# Designing a nanobody against a secreted Rhodobacterales protein

The target is a secreted protein from Rhodobacterales.

Target sequence: MPQFHRTAAAFLAAATIAAASPAIGFAGELAEGDQVIELQEWRQMTEGRTVHYSLAGRHWGREYFHADRDSATFVSADGDCVTAPWVYADGVFCFSYTGMDCFRHVRRGDMLLALPLGDGAEQVIERITTEPLSCEPPLSS

Starting nanobody, numbered sequentially like the target: DVQLVESGGGLVQPGGSLRLSCAASESIPSDIVMAWYRQGPGEQRELVAVIKSGIIPMYADSVKGRFTISRDNAKNMVYLLMSNLRPEDTAVYYCNRFLGTPWGQGTQVTVSS

In silico complex, binder last:
């Protein structure tokens, strides 16, 4: 999930829950009780499927995880589209969308979340569906 | 216990090129993600590039198109080819497993006219 440039006000103060692992400048904020989704479980949930994200209750984007390679296609709510590879280590997924965007995926109660390691807001995974995504333009004829 | 040693840094003019090397004391499994990081003066260490066998390498936006990470499994080597260098690329460069510790000594790259 890329971190597109946003003018969202930096409201918060956050500051209270320090359950982060010793990260190299990439600290994801884990809340008490968060269950990190590791590679095998994530693949079982998402291979060949499209993950739908919201931010603060609004549609943020969709991300299709290709079944035959470690890559994903992201389409933002604004219609921006990018396909990029991803890599995984130690509970962290990094995507080469606009730069290098890294996330932990967690279960928090009944919710599924993508937690960015750098700046950015957590995103809610609303649903996972089967339609693929592509950035290729349709055939013109 | 794999040891990683960075080398190949030096002083170079803007627009120049350098190739950094990362020598591993033993083979690096193909499923291990390897990375180059850098830390400029007064800056936090930042991820520059990652490579995993069978996957197209990934780059930080600031170096994309100028730097190339590669891996030679037969020689237990990871490389970072840096082209069109700029003064802002001045940093100590580190090789490690992605998200790995501890850090080696790194290799200094200085881009200055």
């Amino acid at each position: 999930m890329p971190q597109f440039h946003r003018t969202a006000a930096a409201f918060l103060a956050a500051a209270t829950i320090a359950a982060a692992s010793p990260a190299i400048g990439f600290a994801g904020e884990l809340a008490e009780g968060d269950q990190v989704i590791e590679l095998q479980e994530w693949r079982q949930m998402t291979e060949g499927r499209t993950v739908h994200y919201s931010l603060a209750g609004r549609h943020w984007g969709r991300e299709y995880f290709h079944a035959d390679r470690d890559s994903a296609t992201f389409v933002s709510a604004d219609g921006d589209c990018v396909t990029a590879p991803w890599v995984y280590a130690d509970g962290v997924f990094c995507f080469s969308y606009t730069g290098m965007d890294c996330f932990r995926h967690v279960r928090r109660g009944d919710m599924l979340l993508a937690l960015p390691l750098g700046d950015g807001a957590e995103q809610v995974i609303e649903r996972i569906t089967t339609e693929p995504l592509s950035c290729e333009p349709p055939l013109s004829s | 216990d794999v040891q990683l040693v960075e080398s190949g840094g030096g002083l170079v003019q803007p627009g120049g090129s350098l190739r950094l090397s990362c020598a591993a004391s033993e083979s690096i499994p193909s499923d291990i993600v390897m990375a180059w990081y850098r830390q400029g003066p007064g800056e936090q260490r930042e991820l520059v590039a990652v490579i995993k066998s069978g996957i197209i390498p990934m780059y930080a936006d600031s170096v994309k198109g100028r730097f190339t990470i590669s891996r030679d499994n037969a020689k237990n080597m990871v490389y970072l080819l840096m082209s069109n260098l700029r003064p802002e690329d001045t940093a100590v460069y580190y090789c490690n497993r992605f998200l790995g510790t501890p850090w080696g000594q790194g290799t200094q790259v200085t881009v200055s006219s």

No experiment stands behind the structures or binding outcomes here; all are predictions.

## The binder's CDR2 and CDR3 loops

Problem: Step 1 makes I56L in the binder's CDR2 and L99P in its CDR3. The starting design cannot be placed reliably on the target, so neither old residue has known contacts. Do these substitutions strengthen or weaken the association?

Solution: They are predicted to strengthen it, and this variant becomes the working design. P99 rests against target A89, D90 and V92, while L56 finds no lasting partner. Proline restricts the backbone and may hold CDR3 in a shape that suits this patch, though the credit cannot be divided between the substitutions.

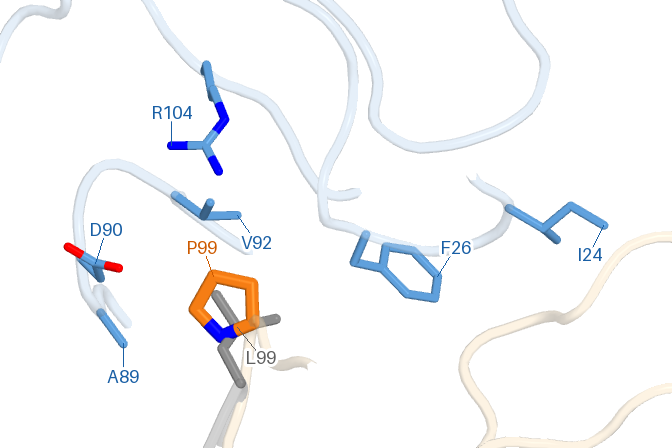
L99P with target I24, F26, A89, D90, V92 and R104, showing the old side chain in gray, the new one in orange and target residues in blue. Each close-up shows one of several predicted models, with close polar atoms joined by dashes; the description keeps to bonds found in a majority of the models.

Problem: Step 2 makes G100D in CDR3, where the glycine has no stable contact with the target. What is the expected effect on binding?

Solution: Binding is expected to improve greatly, and D100 is carried forward. The aspartate lies near target D90, where like charges should repel, so the contacts do not explain the gain. Replacing a flexible glycine may steady the loop.

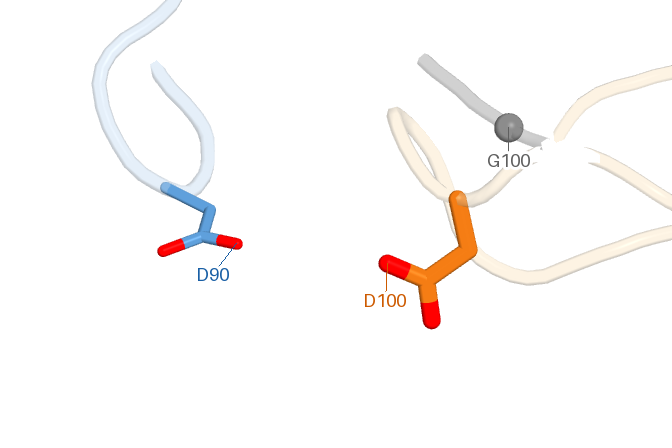
G100D with target D90.

## Aromatic residues at the interface

Problem: Step 3 combines Y59F in CDR2 with F98I in CDR3. Binder Y59 forms a backbone-to-backbone hydrogen bond with target M100, and binder F98 lies against target A89, V92 and C94. What does the pair do to the interaction?

Solution: It loosens the predicted interaction severely, leaving no reliable pose, and is dropped. Phenylalanine can make the same backbone bond as tyrosine, so suspicion falls on exchanging the broad ring at 98 for a shorter, branched side chain. This step cannot separate the two effects.

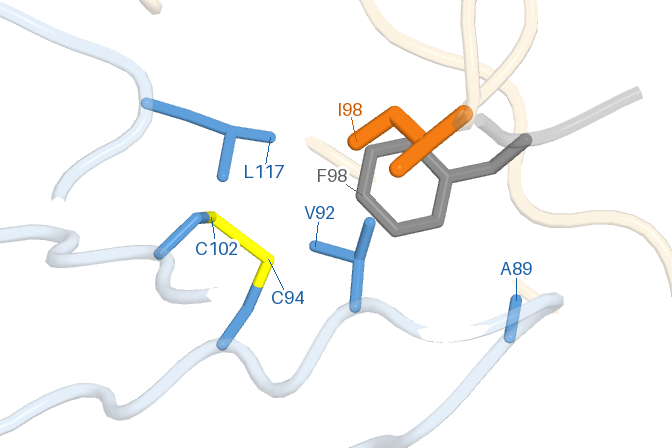
F98I with target A89, V92, C94, C102 and L117.

Problem: Step 4 makes F98Y alone, adding a hydroxyl to the binder ring that meets target A89, V92 and C94. Would this variant bind better or worse than the working design?

Solution: Far worse, by prediction, and with no dependable placement, so F98 stays. Aromatic character is evidently not enough. The hydroxyl may crowd this largely nonpolar patch or be buried without a hydrogen-bond partner.

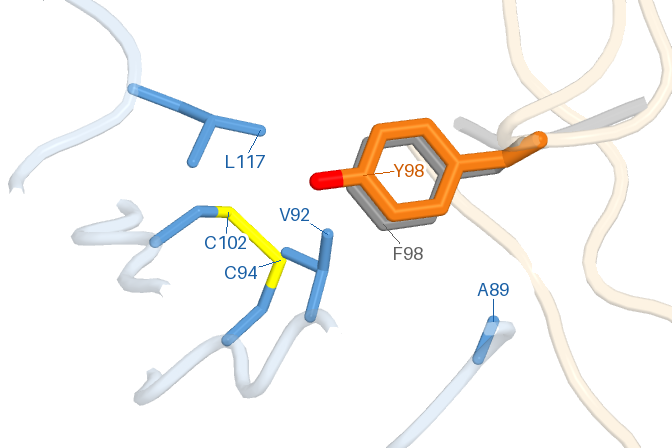
F98Y superimposed on the earlier design's pose, with target A89, V92, C94, C102 and L117.

Problem: Step 5 pairs Y59F with P99G. The binder's Y59 backbone bonds to target M100, and its P99 touches target A89, D90 and V92. Does the pair disrupt the association?

Solution: Yes, the modelled association is badly disrupted, and the working design stands. The variant has no convincing pose. Glycine removes both the contact surface and the stiffness of proline, a plausible cause, but Y59F may contribute.

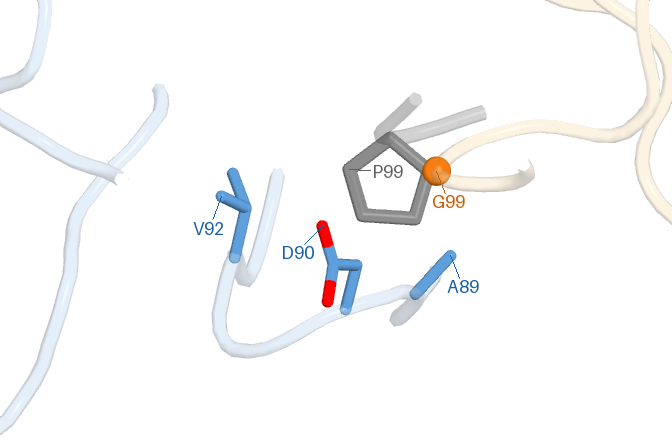
P99G with target A89, D90 and V92.

## Around the binder's contact surface

Problem: Step 6 makes M34L in CDR1 and T101E in CDR3. Neither old residue keeps in contact with the target. Is the association strengthened or weakened?

Solution: Neither: predicted binding is about the same, and the substitutions are not kept. L34 and E101 also form no persistent contacts, which probably explains why even an added charge is tolerated.

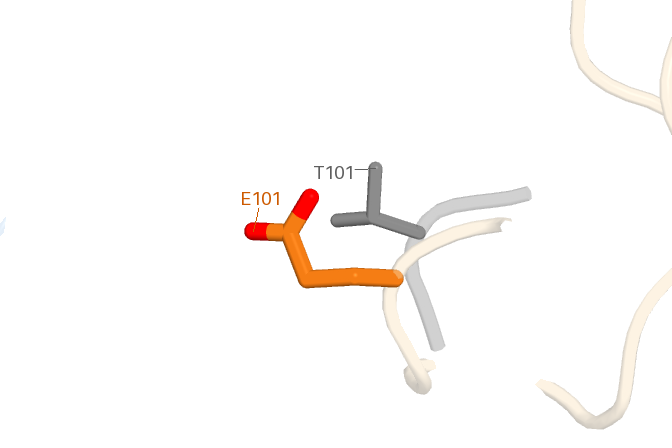
T101E, with no target residue near enough to draw.

Problem: Step 7 introduces M58R in CDR2 and F98K in CDR3. Binder M58 stretches across target P85, W86, V87, C94, S96 and M100, while F98 covers target A89, V92 and C94. How is binding expected to respond?

Solution: It is expected to diminish sharply, and the pair is set aside. No trustworthy pose remains. Both substitutions bring positive charge to mostly nonpolar surfaces, where shedding water is costly, and either could be responsible.

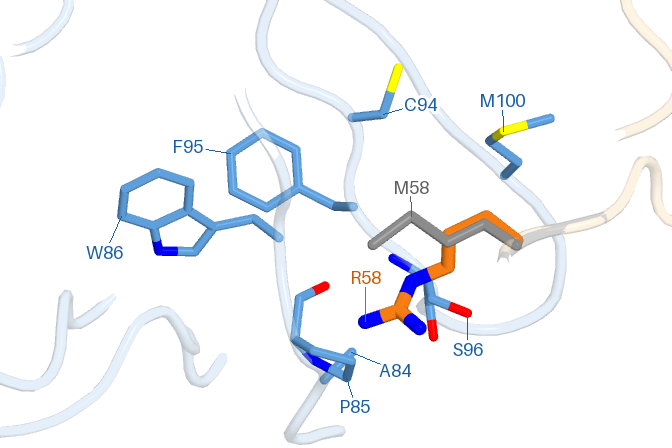
M58R overlaid on the earlier design's pose, with target A84, P85, W86, C94, F95, S96 and M100.

Problem: Step 8 makes I55D and P57A in CDR2. Binder I55 only grazes target V87, and P57 has no regular partner. What happens to the interaction?

Solution: It tightens in the prediction, and both substitutions join the working design. Neither D55 nor A57 holds a contact, but L56, between them, now settles against target P85 and V87. Removing the proline may let the loop adjust, and aspartate may suit an exposed position better than isoleucine. Their separate contributions are unknown.

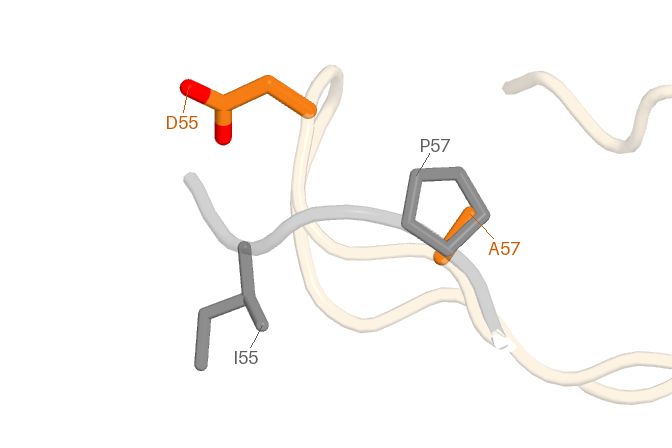
I55D and P57A, with the old binder superimposed on the new pose and no target residue near enough to draw.

## The target's V92 and C94 and their surroundings

Problem: Step 9 makes F98L alone. In the current working design, binder F98 touches target V92, C94 and L117. Would the variant bind better or worse?

Solution: It is predicted to bind much worse and cannot be positioned with confidence, so it is discarded. Leucine is nonpolar but smaller and not flat. Taken with F98Y, this suggests that the site selects for shape as well as hydrophobicity.

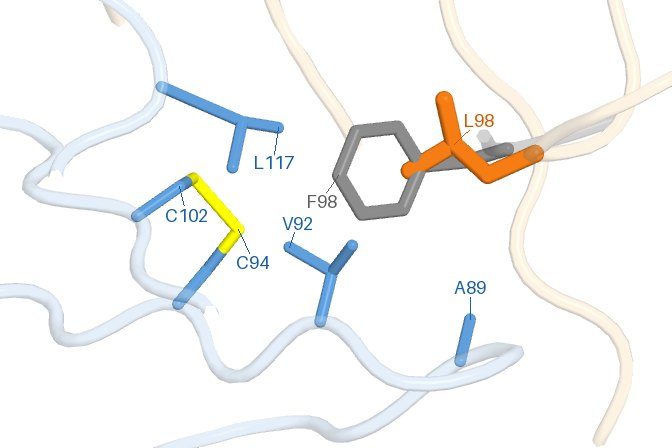
F98L placed on the earlier design's pose, with target A89, V92, C94, C102 and L117.

Problem: Step 10 combines F98Y and P99A. Binder F98 meets target V92, C94 and L117, and P99 meets target A89, D90 and V92. Is the association disrupted?

Solution: Yes, heavily in the computed result, with no settled pose, and neither substitution is kept. F98Y alone had a similar effect in step 4, so little can be concluded about alanine at 99.

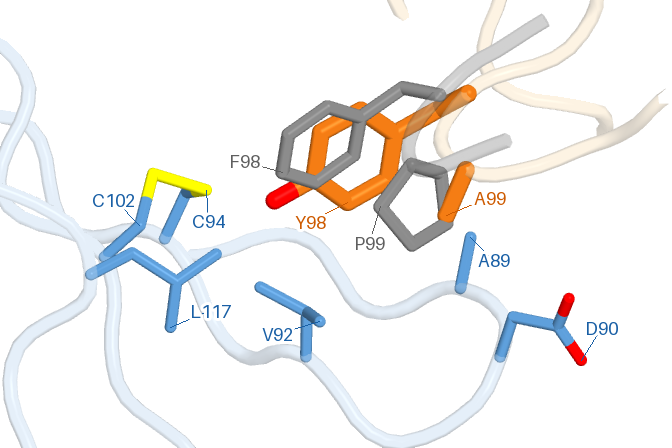
F98Y and P99A with target A89, D90, V92, C94, C102 and L117.

Problem: Step 11 makes V50N in CDR2 and P99V in CDR3. Binder V50 leans on target M100, and P99 on target A89, D90 and V92. Does the pair weaken or strengthen the association?

Solution: It weakens the predicted association greatly and is left behind. The binder loses its defined placement. Asparagine puts a polar amide beside a methionine, while valine lacks proline's backbone constraint. Either change might account for the loss.

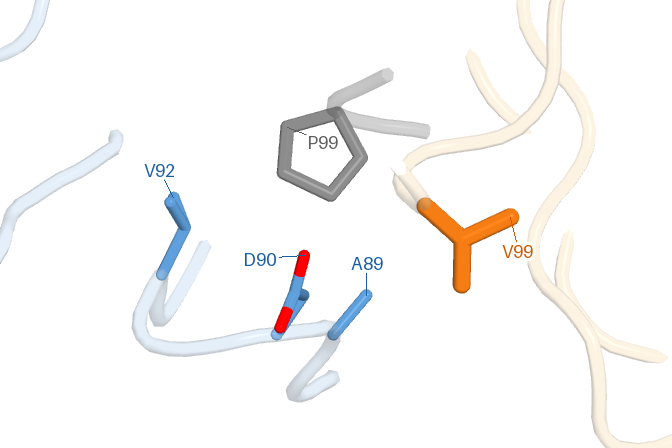
P99V overlaid on the earlier design's pose, with target A89, D90 and V92.

Problem: Step 12 pairs A57H with F98M. Binder A57 has no consistent target contact, whereas F98 sits against target V92, C94 and L117. What effect should we expect on binding?

Solution: A large decline is expected, with no credible pose, and the working design is unchanged. Flexible methionine may be a poor stand-in for a rigid ring, consistent with the other replacements at 98. The bulkier histidine could also disturb CDR2.

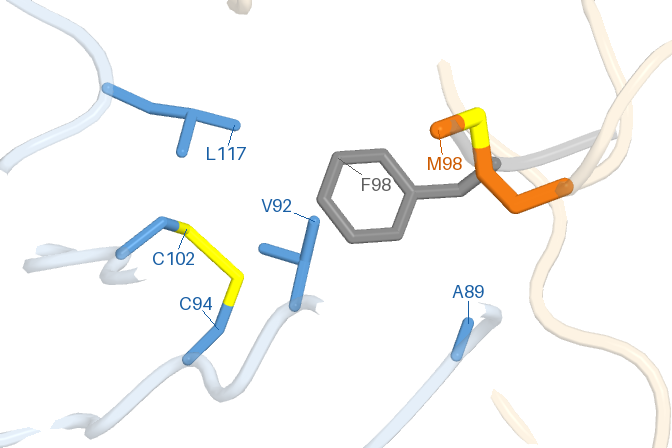
F98M superimposed on the earlier design's pose, with target A89, V92, C94, C102 and L117.

## Beside the target's M100 and A89

Problem: Step 13 makes Y59F and P99S. Binder Y59 shares a backbone hydrogen bond with target M100, and P99 nestles against target A89, D90 and V92. What does this do to the interaction?

Solution: The modelled interaction loosens drastically, the pose becomes uncertain, and the pair is dropped. Serine is more polar and flexible than proline and may fit this patch poorly. However, Y59F appears in steps 3, 5 and 13, all with large losses, so it cannot be assumed harmless.

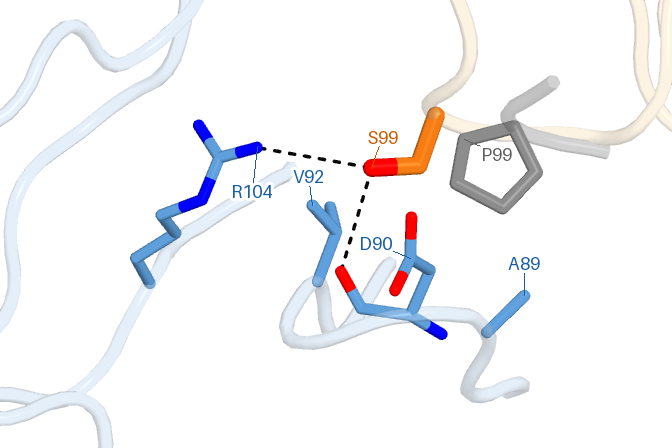
P99S with target A89, D90, V92 and R104.

Problem: Step 14 combines V50I with T101E. Binder V50 touches target M100, and T101 makes no sustained contact. Would this variant bind better or worse than the working design?

Solution: Better, according to the prediction, and both substitutions are carried forward. I50 keeps the contact with target M100 and also reaches target C94, although binder K52 loses its contact with target V87. E101 has no steady partner and was part of the neutral pair in step 6. Isoleucine's extra carbon filling a nonpolar gap is therefore the likelier cause, though V50I is not tested alone.

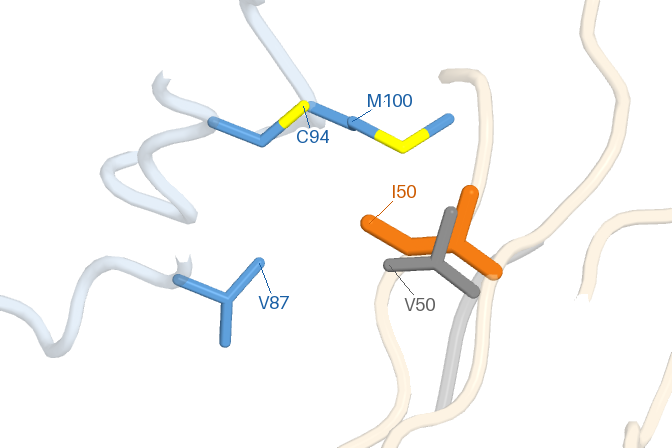
V50I with target V87, C94 and M100.

Problem: Step 15 makes F98I alone. Binder F98 now contacts target A89, V92, C94 and L117. Does the substitution disrupt the association?

Solution: Yes, a severe disruption is predicted, with no reliable pose, so F98 remains. Here the loss belongs to F98I itself. Like leucine, isoleucine probably cannot cover the surface that the ring spans.

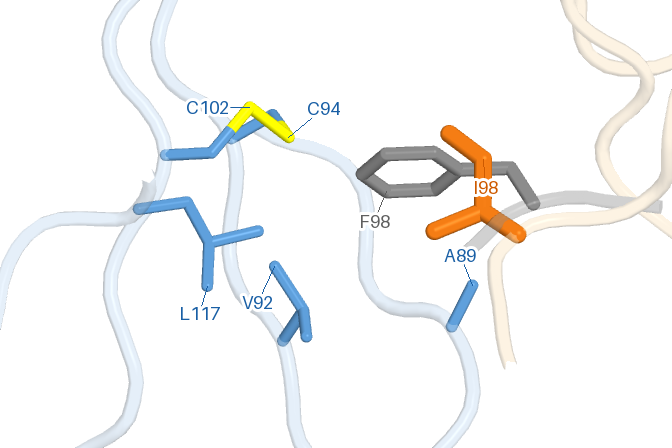
F98I placed on the earlier design's pose, with target A89, V92, C94, C102 and L117.

## What this target wants from a binder

The best design is the one from step 14, carrying V50I, I55D, I56L, P57A, L99P, G100D and T101E. It is predicted to bind far better than the start, with a confidently modelled interface.

Final sequence: DVQLVESGGGLVQPGGSLRLSCAASESIPSDIVMAWYRQGPGEQRELVAIIKSGDLAMYADSVKGRFTISRDNAKNMVYLLMSNLRPEDTAVYYCNRFPDEPWGQGTQVTVSS

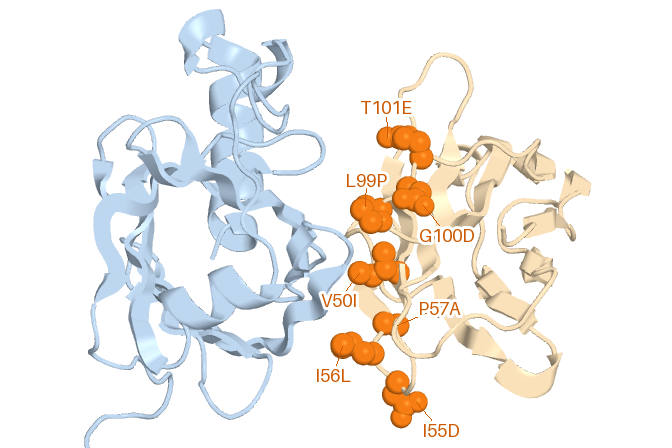
The whole final complex, with the target in pale blue, the binder in pale orange and side chains that differ from the start as orange spheres.

The predictions favor a largely nonpolar surface laid across the target's strands. In CDR3, they favor phenylalanine at 98, against target A89, V92, C94 and L117, and proline at 99, against target A89, D90 and V92. Aspartate is strongly preferred to glycine at binder position 100, despite the nearby target D90. Binder V33 in CDR1 adds a contact with target A89.

In CDR2, the favored design has hydrophobic side chains at 50, 56 and 58. I50 meets target C94 and M100, L56 meets target P85 and V87, and M58 spans target W86, V87, C94, F95, S96 and M100. Framework L47 also touches target M100. Hydrogen bonds join the backbones of binder Y59 and target M100, and link binder K64 to the backbone of target T98. Acidic residues are accommodated at binder positions 55 and 101, which make no lasting contact.

The clearest thing to avoid is replacing binder F98, since tyrosine, leucine and isoleucine each cause a large predicted loss alone. The predictions also disfavor variants that replace P99 or carry V50N, M58R, A57H or Y59F, although those changes are tested only in pairs and their individual costs remain uncertain.